The target is a bacterial SCP orthologue domain-containing protein, and the sequence used here may be just one domain of it. Its binding site centers on a set of strands and a proline-containing loop, which offer nonpolar surface and exposed backbone. Lysines and arginines from neighboring helical and loop segments give the site a positively charged rim.

Target sequence: MSSPGPGPDPGADPIGAWLAGGDKPDRVTVKAAVKASLALLVERAPGHTVEVRVPPFGAVQCVEGPRHTRGNPPNVVEADPRTWLALSRGILTWCDAVHTGVLTASGSRAPEVATLLPLR

The starting design is a 93-residue minibinder: MKIDKYEIFKEDGKIDIKKLIKAVKKELKEEPTKEDLEELVKKLKKKYGIEANMFEEENFAYVYIFFFDKDGSVAAIAYFENGKLKGIEKVLQ

Structure prediction before any mutation:
Amino acid sequence: MSSPGPGPDPGADPIGAWLAGGDKPDRVTVKAAVKASLALLVERAPGHTVEVRVPPFGAVQCVEGPRHTRGNPPNVVEADPRTWLALSRGILTWCDAVHTGVLTASGSRAPEVATLLPLR
Amino acid sequence: MKIDKYEIFKEDGKIDIKKLIKAVKKELKEEPTKEDLEELVKKLKKKYGIEANMFEEENFAYVYIFFFDKDGSVAAIAYFENGKLKGIEKVLQ
């Protein structure tokens, strides 16, 4: 059996191992990974136009453009931690995530986040 | 109170984080139960106009409360461990 590959050793990369079908890491590990991935997103596309939420561990704003104000619908992307981490690592595509309903995107600019994925 | 509600939100509809922290600590009971935290969320909405969502993990061992600005953006997250408030982290830049 060649999967998971040699890269996702649980001792070295517990998130990668989890996303490949292994055991879920402890809460601290998952929280740290979510926060690190959201920091990378902001680094790549700083701004206040789109909000990405990964409850319960965090949320950021990103993408250059006007800040959401009264009278405009908000641009929001929301996913659970496993879904978001899978997107950020390129294991799950944006299109599949939206199609299966594990990611929600609302507002006309929310799909711009797809152009920033994967993060690494 | 009306003035407290107005003072928590700045003119642009963003939460003043220092005032949020003060309001949470004022309304939070010592050694809160799950029901007390649910009531806290209701009190914050009623008294201060603050919208919030509560998330629980591991049988109340970890609780997270997301607080929202008037525009629906997440302003801050409060963290609780076994009913103890561990901190309130600002989310928006």

All structures and outcomes described here are computed predictions, and none comes from a laboratory measurement.

At the start, binder residues Phe55, Tyr64 and Phe66 gather around the target's Pro55, Pro56 and Phe57. A binder loop forms backbone hydrogen bonds from Gly72 to target Arg53 and from Val74 to target Glu51, while binder Glu89 pairs with target Lys35. Each candidate is made from, and compared with, the working design, meaning the best one so far. Edits always refer to binder positions.

The first candidate carries E58Y, which replaces a loop glutamate that only grazes target Arg27. The edit is predicted to be harmful. No reliable bound arrangement emerges, so the reason must be inferred: a negative charge probably suits the neighborhood of this arginine better than a neutral ring does.

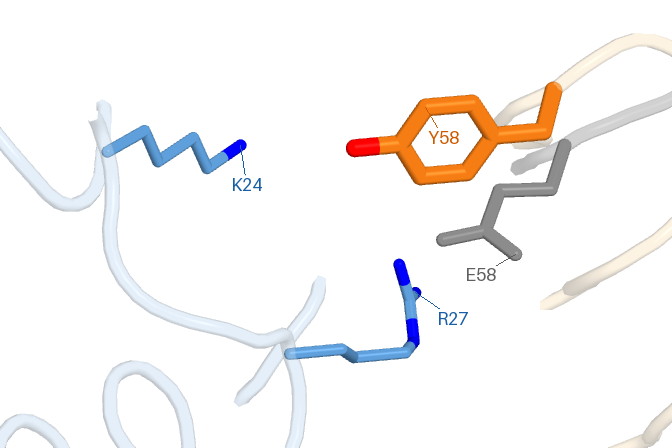
E58Y is shown near target Lys24 and Arg27, with the old side chain in gray, the new one in orange and target residues in blue. Throughout, dashed lines are the polar contacts of just the one model drawn; the text goes by what most predictions agree on, which may be fewer bonds.

Y79E changes a tyrosine on the binder's third strand that lightly touches target Lys31. The modelled interaction gets weaker, and the binder's position becomes uncertain. Glutamate beside lysine looks chemically reasonable, so the contacts do not explain this result.

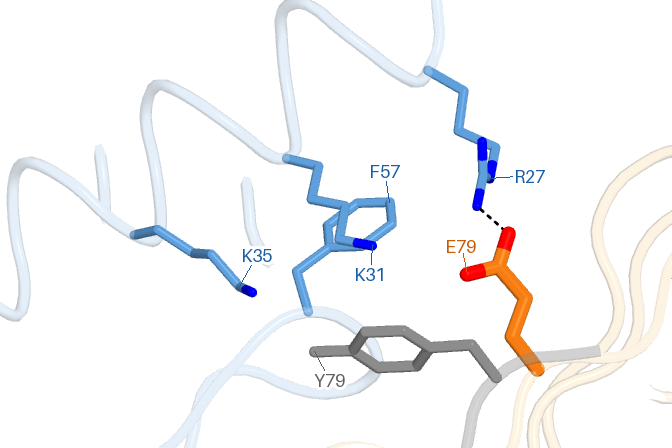
Y79E is shown with target Arg27, Lys31, Lys35 and Phe57.

In Y62T+L92S, the old second-strand tyrosine rests against target Arg27, and the old loop leucine brushes target Gln61. This candidate is inferior by the score and cannot be placed with confidence. Losing an aromatic face against the arginine is a plausible cost, but the effects of the two edits cannot be separated.

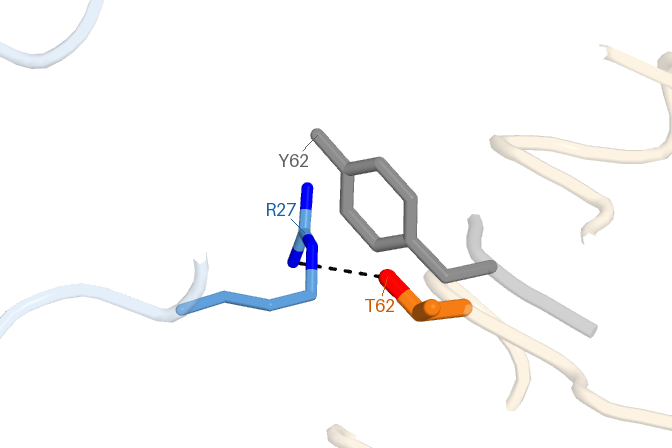
Y62T is shown beside target Arg27.

F68E puts an acid in place of a second-strand phenylalanine that just reaches target Arg53. It is computed to be strongly unfavorable, and the starting design remains the working design. There is no trustworthy complex to inspect, but the ring may support the binder's own structure in a way that glutamate cannot, even with a positive charge nearby.

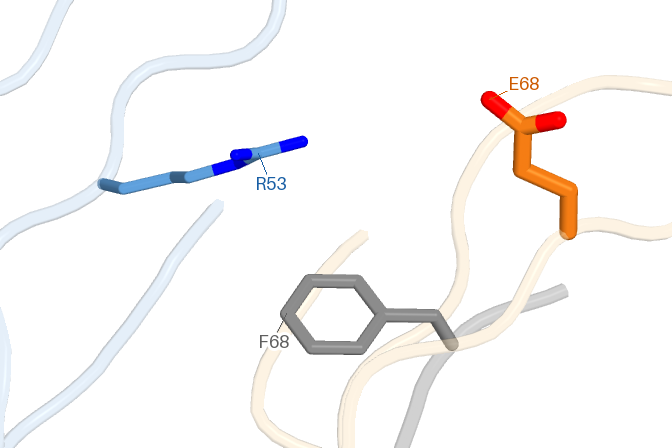
F68E is shown near target Arg53, with the variant laid onto the earlier design's pose.

Y64G+F68I alters two second-strand residues: Tyr64, which lies against target Pro56 and Phe57, and Phe68, at the fringe of target Arg53. The pair is predicted to be helpful and becomes the working design. Gly64 keeps only a faint contact with target Pro56, and Ile68 has no consistent partner on the target. Elsewhere, binder Glu57 gains a salt bridge to target Lys24, binder Phe66 meets target Gly58, and binder Tyr79 hydrogen-bonds to the backbone of target Phe57. Removing bulk may let the surrounding surface settle closer, although this candidate alone cannot say which edit is responsible.

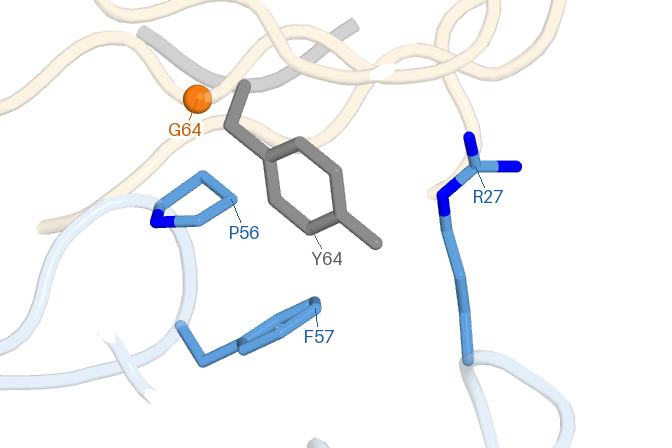
Y64G is shown with target Arg27, Pro56 and Phe57.

G72Y adds a large side chain to the loop glycine whose backbone bonds to target Arg53. It is predicted to destabilize the complex greatly, leaving no dependable binding geometry. Glycine can adopt backbone angles that other residues resist, so the loop may need that freedom, or may simply lack room for a ring.

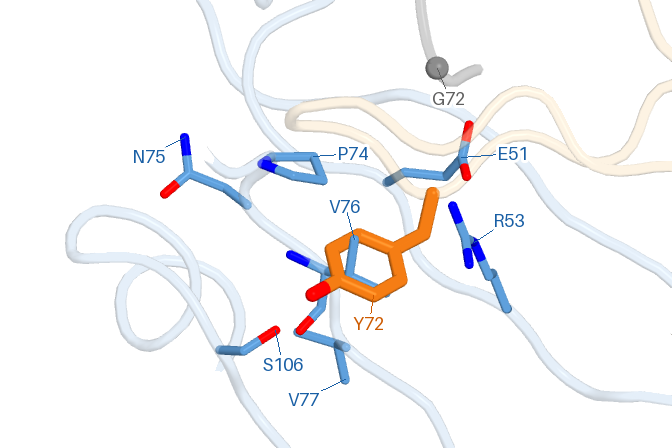
G72Y is overlaid on the earlier design's pose, among target residues including Glu51, Arg53, Pro74 and Asn75.

I77K+L92M replaces a third-strand isoleucine that sits on target Gly58 and a loop leucine that now skims target Val60. The modelled interaction gets much weaker, and the new contacts cannot be assigned. A lysine would probably pay heavily for burying its charge against the target strand, though the methionine may also contribute.

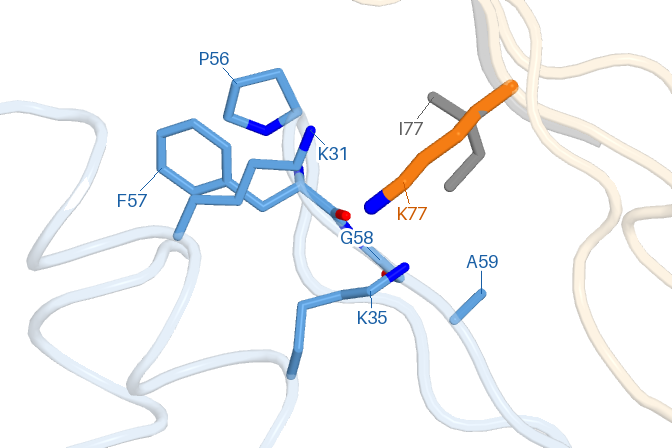
I77K is overlaid on the earlier design's pose, near target Lys31, Lys35, Gly58 and Ala59.

F55L+I77N changes the same isoleucine over target Gly58, together with the first-strand phenylalanine that covers target Pro55 and Pro56. By the score it is far inferior, and no convincing complex forms. Both edits reduce nonpolar surface at the center of the site, a likely cause, but neither is tested alone.

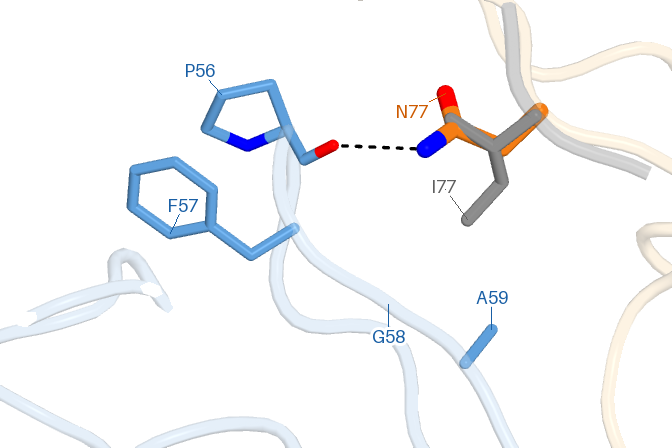
I77N is shown with target Pro56, Phe57, Gly58 and Ala59.

D71N turns a loop aspartate, here in slight contact with target His68, into its amide. The edit is predicted to be very harmful, and the binder has no well-defined placement. Since shape changes little, the carboxylate itself seems to matter, perhaps by organizing the loop or by complementing the target's nearby positive charge.

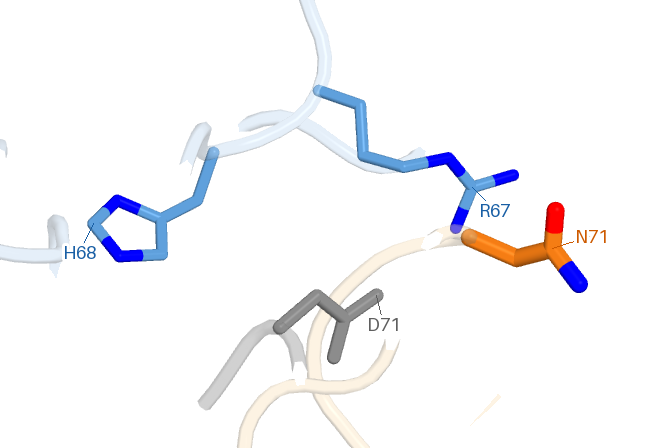
D71N is shown beside target Arg67 and His68, with the variant laid onto the earlier design's pose.

E89Y exchanges the fourth-strand glutamate that forms a salt bridge with target Lys35. This change is computed to be highly unfavorable. The resulting structure is too uncertain to read, but tyrosine cannot supply the same charge pairing, which suggests that the bridge is an important anchor.

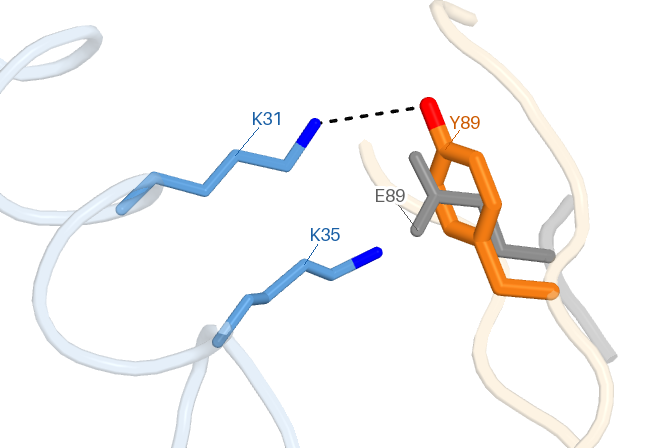
E89Y is shown with target Lys31 and Lys35.

F66Y+S73D edits the second-strand phenylalanine lying across target Pro55, Pro56 and Gly58, and a loop serine hydrogen-bonded to target Gln61. The pair is predicted to destabilize the complex and is not kept. Binder Tyr66 retains the ring's contacts and adds a hydrogen bond to the backbone of target Gly58. Binder Asp71 also gains contacts with target Thr69 and Arg70, as does binder Val91 with target Val60. However, the new Asp73 sits close to target Glu51, and repulsion between the acids may outweigh those gains. The tyrosine could carry a cost of its own.

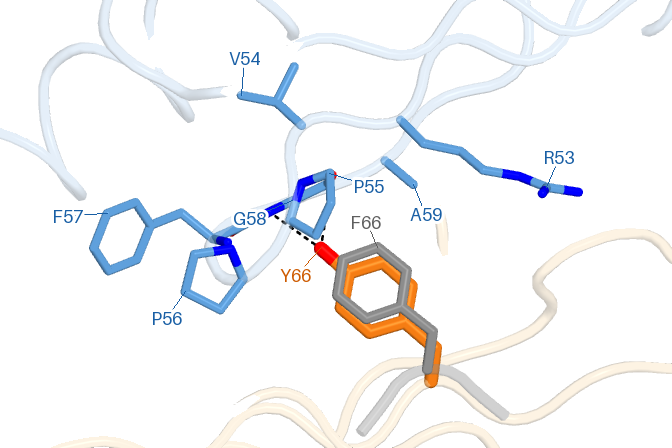
F66Y is shown along the target stretch from Arg53 to Ala59.

I68F returns phenylalanine to a position where isoleucine makes no lasting target contact. The candidate is superior by the score and becomes the working design. The restored ring only grazes target Arg53, so its benefit may come from packing within the binder. Y64G is now the sole difference from the start, which identifies it as the helpful member of the earlier pair.

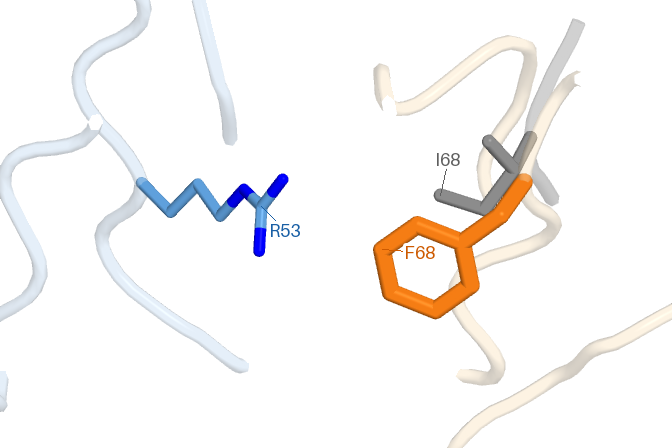
I68F is shown beside target Arg53.

A61I+G64T enlarges two small second-strand residues, an alanine at the edge of target Arg27 and the glycine at the edge of target Pro56. Together they are predicted to be very harmful, with no reliable docking arrangement. These branched side chains may obstruct a close approach to the target, though either could account for the loss.

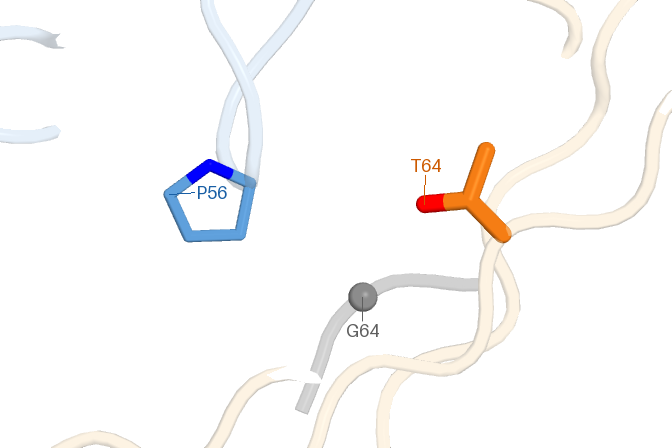
G64T is overlaid on the earlier design's pose, next to target Pro56.

S73H replaces a loop serine that, in the current working design, makes only glancing contacts with target Glu51, Arg53, Gln61 and His68. The edit is predicted to be harmless but brings no clear gain, so serine stays. Histidine hydrogen-bonds to target Glu51, Gln61 and the backbone of His68, and rests against the latter two residues. Binder Phe68 also settles onto target Arg53. Meanwhile, binder Asp71 and Val91 lose their packing against target His68 and Ala59, respectively, so gains and losses appear to cancel.

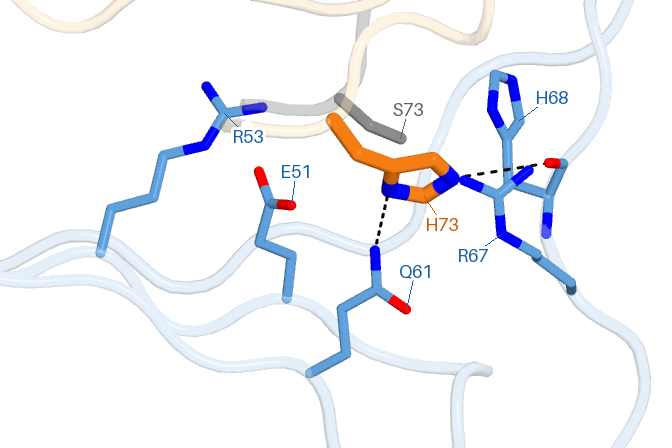
S73H is shown with target Glu51, Arg53, Gln61, Arg67 and His68.

Y79E now appears in the Gly64 background, again replacing a tyrosine that lightly touches target Lys31. The modelled interaction gets stronger, and the edit is carried forward. Glu79 forms a salt bridge with that lysine. The same edit is unfavorable in the starting design, which differs only in having Tyr64, so removing that ring plausibly lets the binder sit where the charge pair can form. An edit's value can depend on the rest of the sequence.

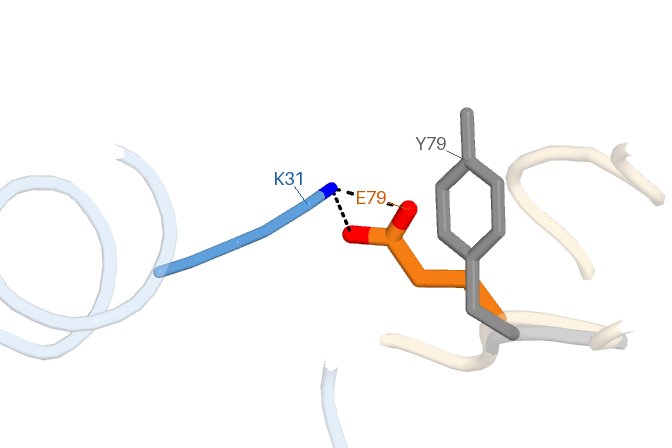
Y79E is shown beside target Lys31.

F66Y, this time alone, adds a hydroxyl to the ring covering target Pro55, Pro56 and Gly58. It is computed to be strongly unfavorable. The binder shifts, and Tyr66 lies against target Arg53 instead. Binder Glu51 gains a salt bridge to that arginine, and binder Phe60 and Tyr62 make new contacts with target Arg27. Lost are the bridge from binder Glu58 to target Arg27 and the packing of binder Tyr62 and Lys70 on target Phe57 and Arg70, respectively. The hydroxyl may be awkward to bury in this snug patch, although tyrosine does stay there in the F66Y+S73D candidate, so the displacement seems to depend on context.

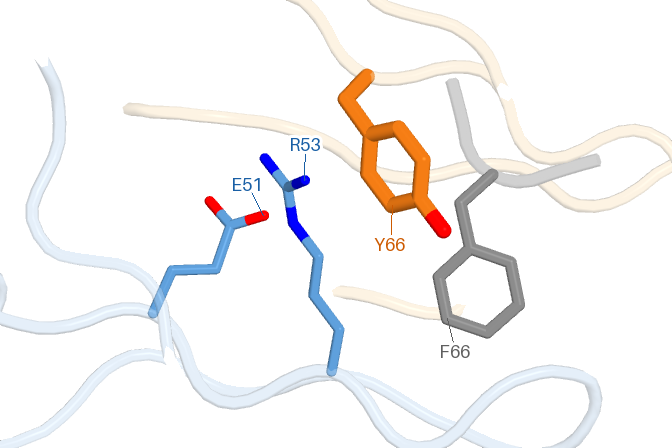
F66Y is shown near target Glu51 and Arg53, with the old binder laid onto the new pose.

F66I+V74W changes that same phenylalanine and the loop valine that bonds through its backbone to target Glu51 while nestling among target Glu51, Arg53 and Ala59. This candidate is far inferior by the score, and its contacts are unresolved. Isoleucine may cover the prolines poorly, tryptophan may overfill the valine's space, or both.

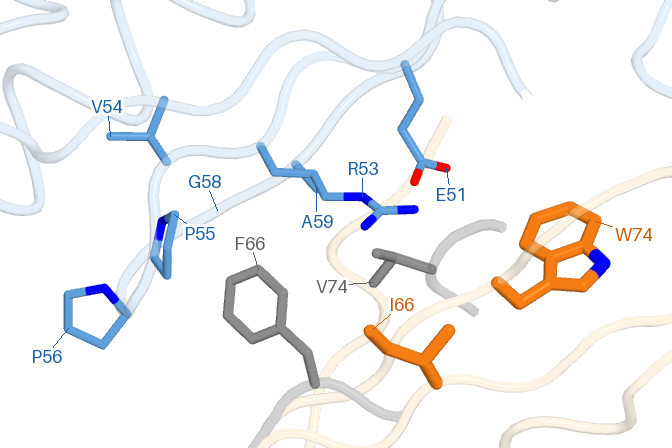
F66I+V74W is overlaid on the earlier design's pose, with target residues including Glu51, Arg53, Pro55, Pro56 and Ala59.

F68Y adds a hydroxyl to the phenylalanine at the margin of target Arg53. The edit is predicted to destabilize the complex severely, and no credible placement remains. So slight a target contact does not explain so large an effect. With glutamate, isoleucine and tyrosine all faring worse than phenylalanine, the position probably needs a wholly nonpolar aromatic ring, perhaps to brace the adjoining binder loop.

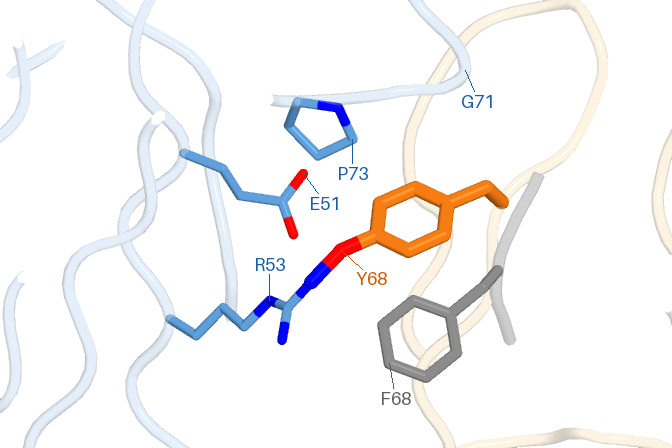
F68Y is shown with target Glu51, Arg53, Gly71 and Pro73.

The best design in the series is Y64G+Y79E. It is far superior to the start by the score, and its interface is predicted with confidence.

Its sequence is: MKIDKYEIFKEDGKIDIKKLIKAVKKELKEEPTKEDLEELVKKLKKKYGIEANMFEEENFAYVGIFFFDKDGSVAAIAEFENGKLKGIEKVLQ

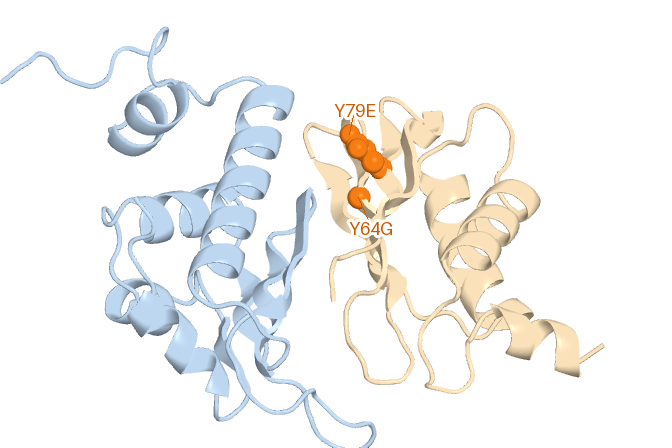
The whole final complex is shown with the target in pale blue, the binder in pale orange and the changed positions, Y64G and Y79E, as orange spheres.

For this target, the predictions favor a close-fitting nonpolar center. Binder Phe55 and Phe66 cover target Pro55 and Pro56, binder Tyr62 lies against target Arg27, Pro56 and Phe57, and binder Ile77 sits over target Gly58. The evidence for binder positions 55, 62 and 77 comes from contacts and paired edits, so their exact requirements are less certain. Glycine is preferred to tyrosine at binder position 64, and phenylalanine is the best residue tried at 66 and 68, where even an added hydroxyl is disfavored.

Beside this center, the predictions favor a binder loop that keeps Asp71, Gly72 and Val74, with backbone hydrogen bonds to target His68, Arg53 and Glu51, respectively. Binder position 73 accepts serine or histidine, whereas an acid there risks repelling target Glu51. Around the rim, they favor glutamates facing the target's positive charges: binder Glu57 with target Lys24, Glu58 and Glu81 with target Arg27, Glu89 with target Lys35 and, once Gly64 is present, Glu79 with target Lys31. The changes they argue against are neutralizing the binder's acids at 58, 71 or 89, adding bulk at its glycines 64 and 72, and introducing polar groups into the nonpolar center.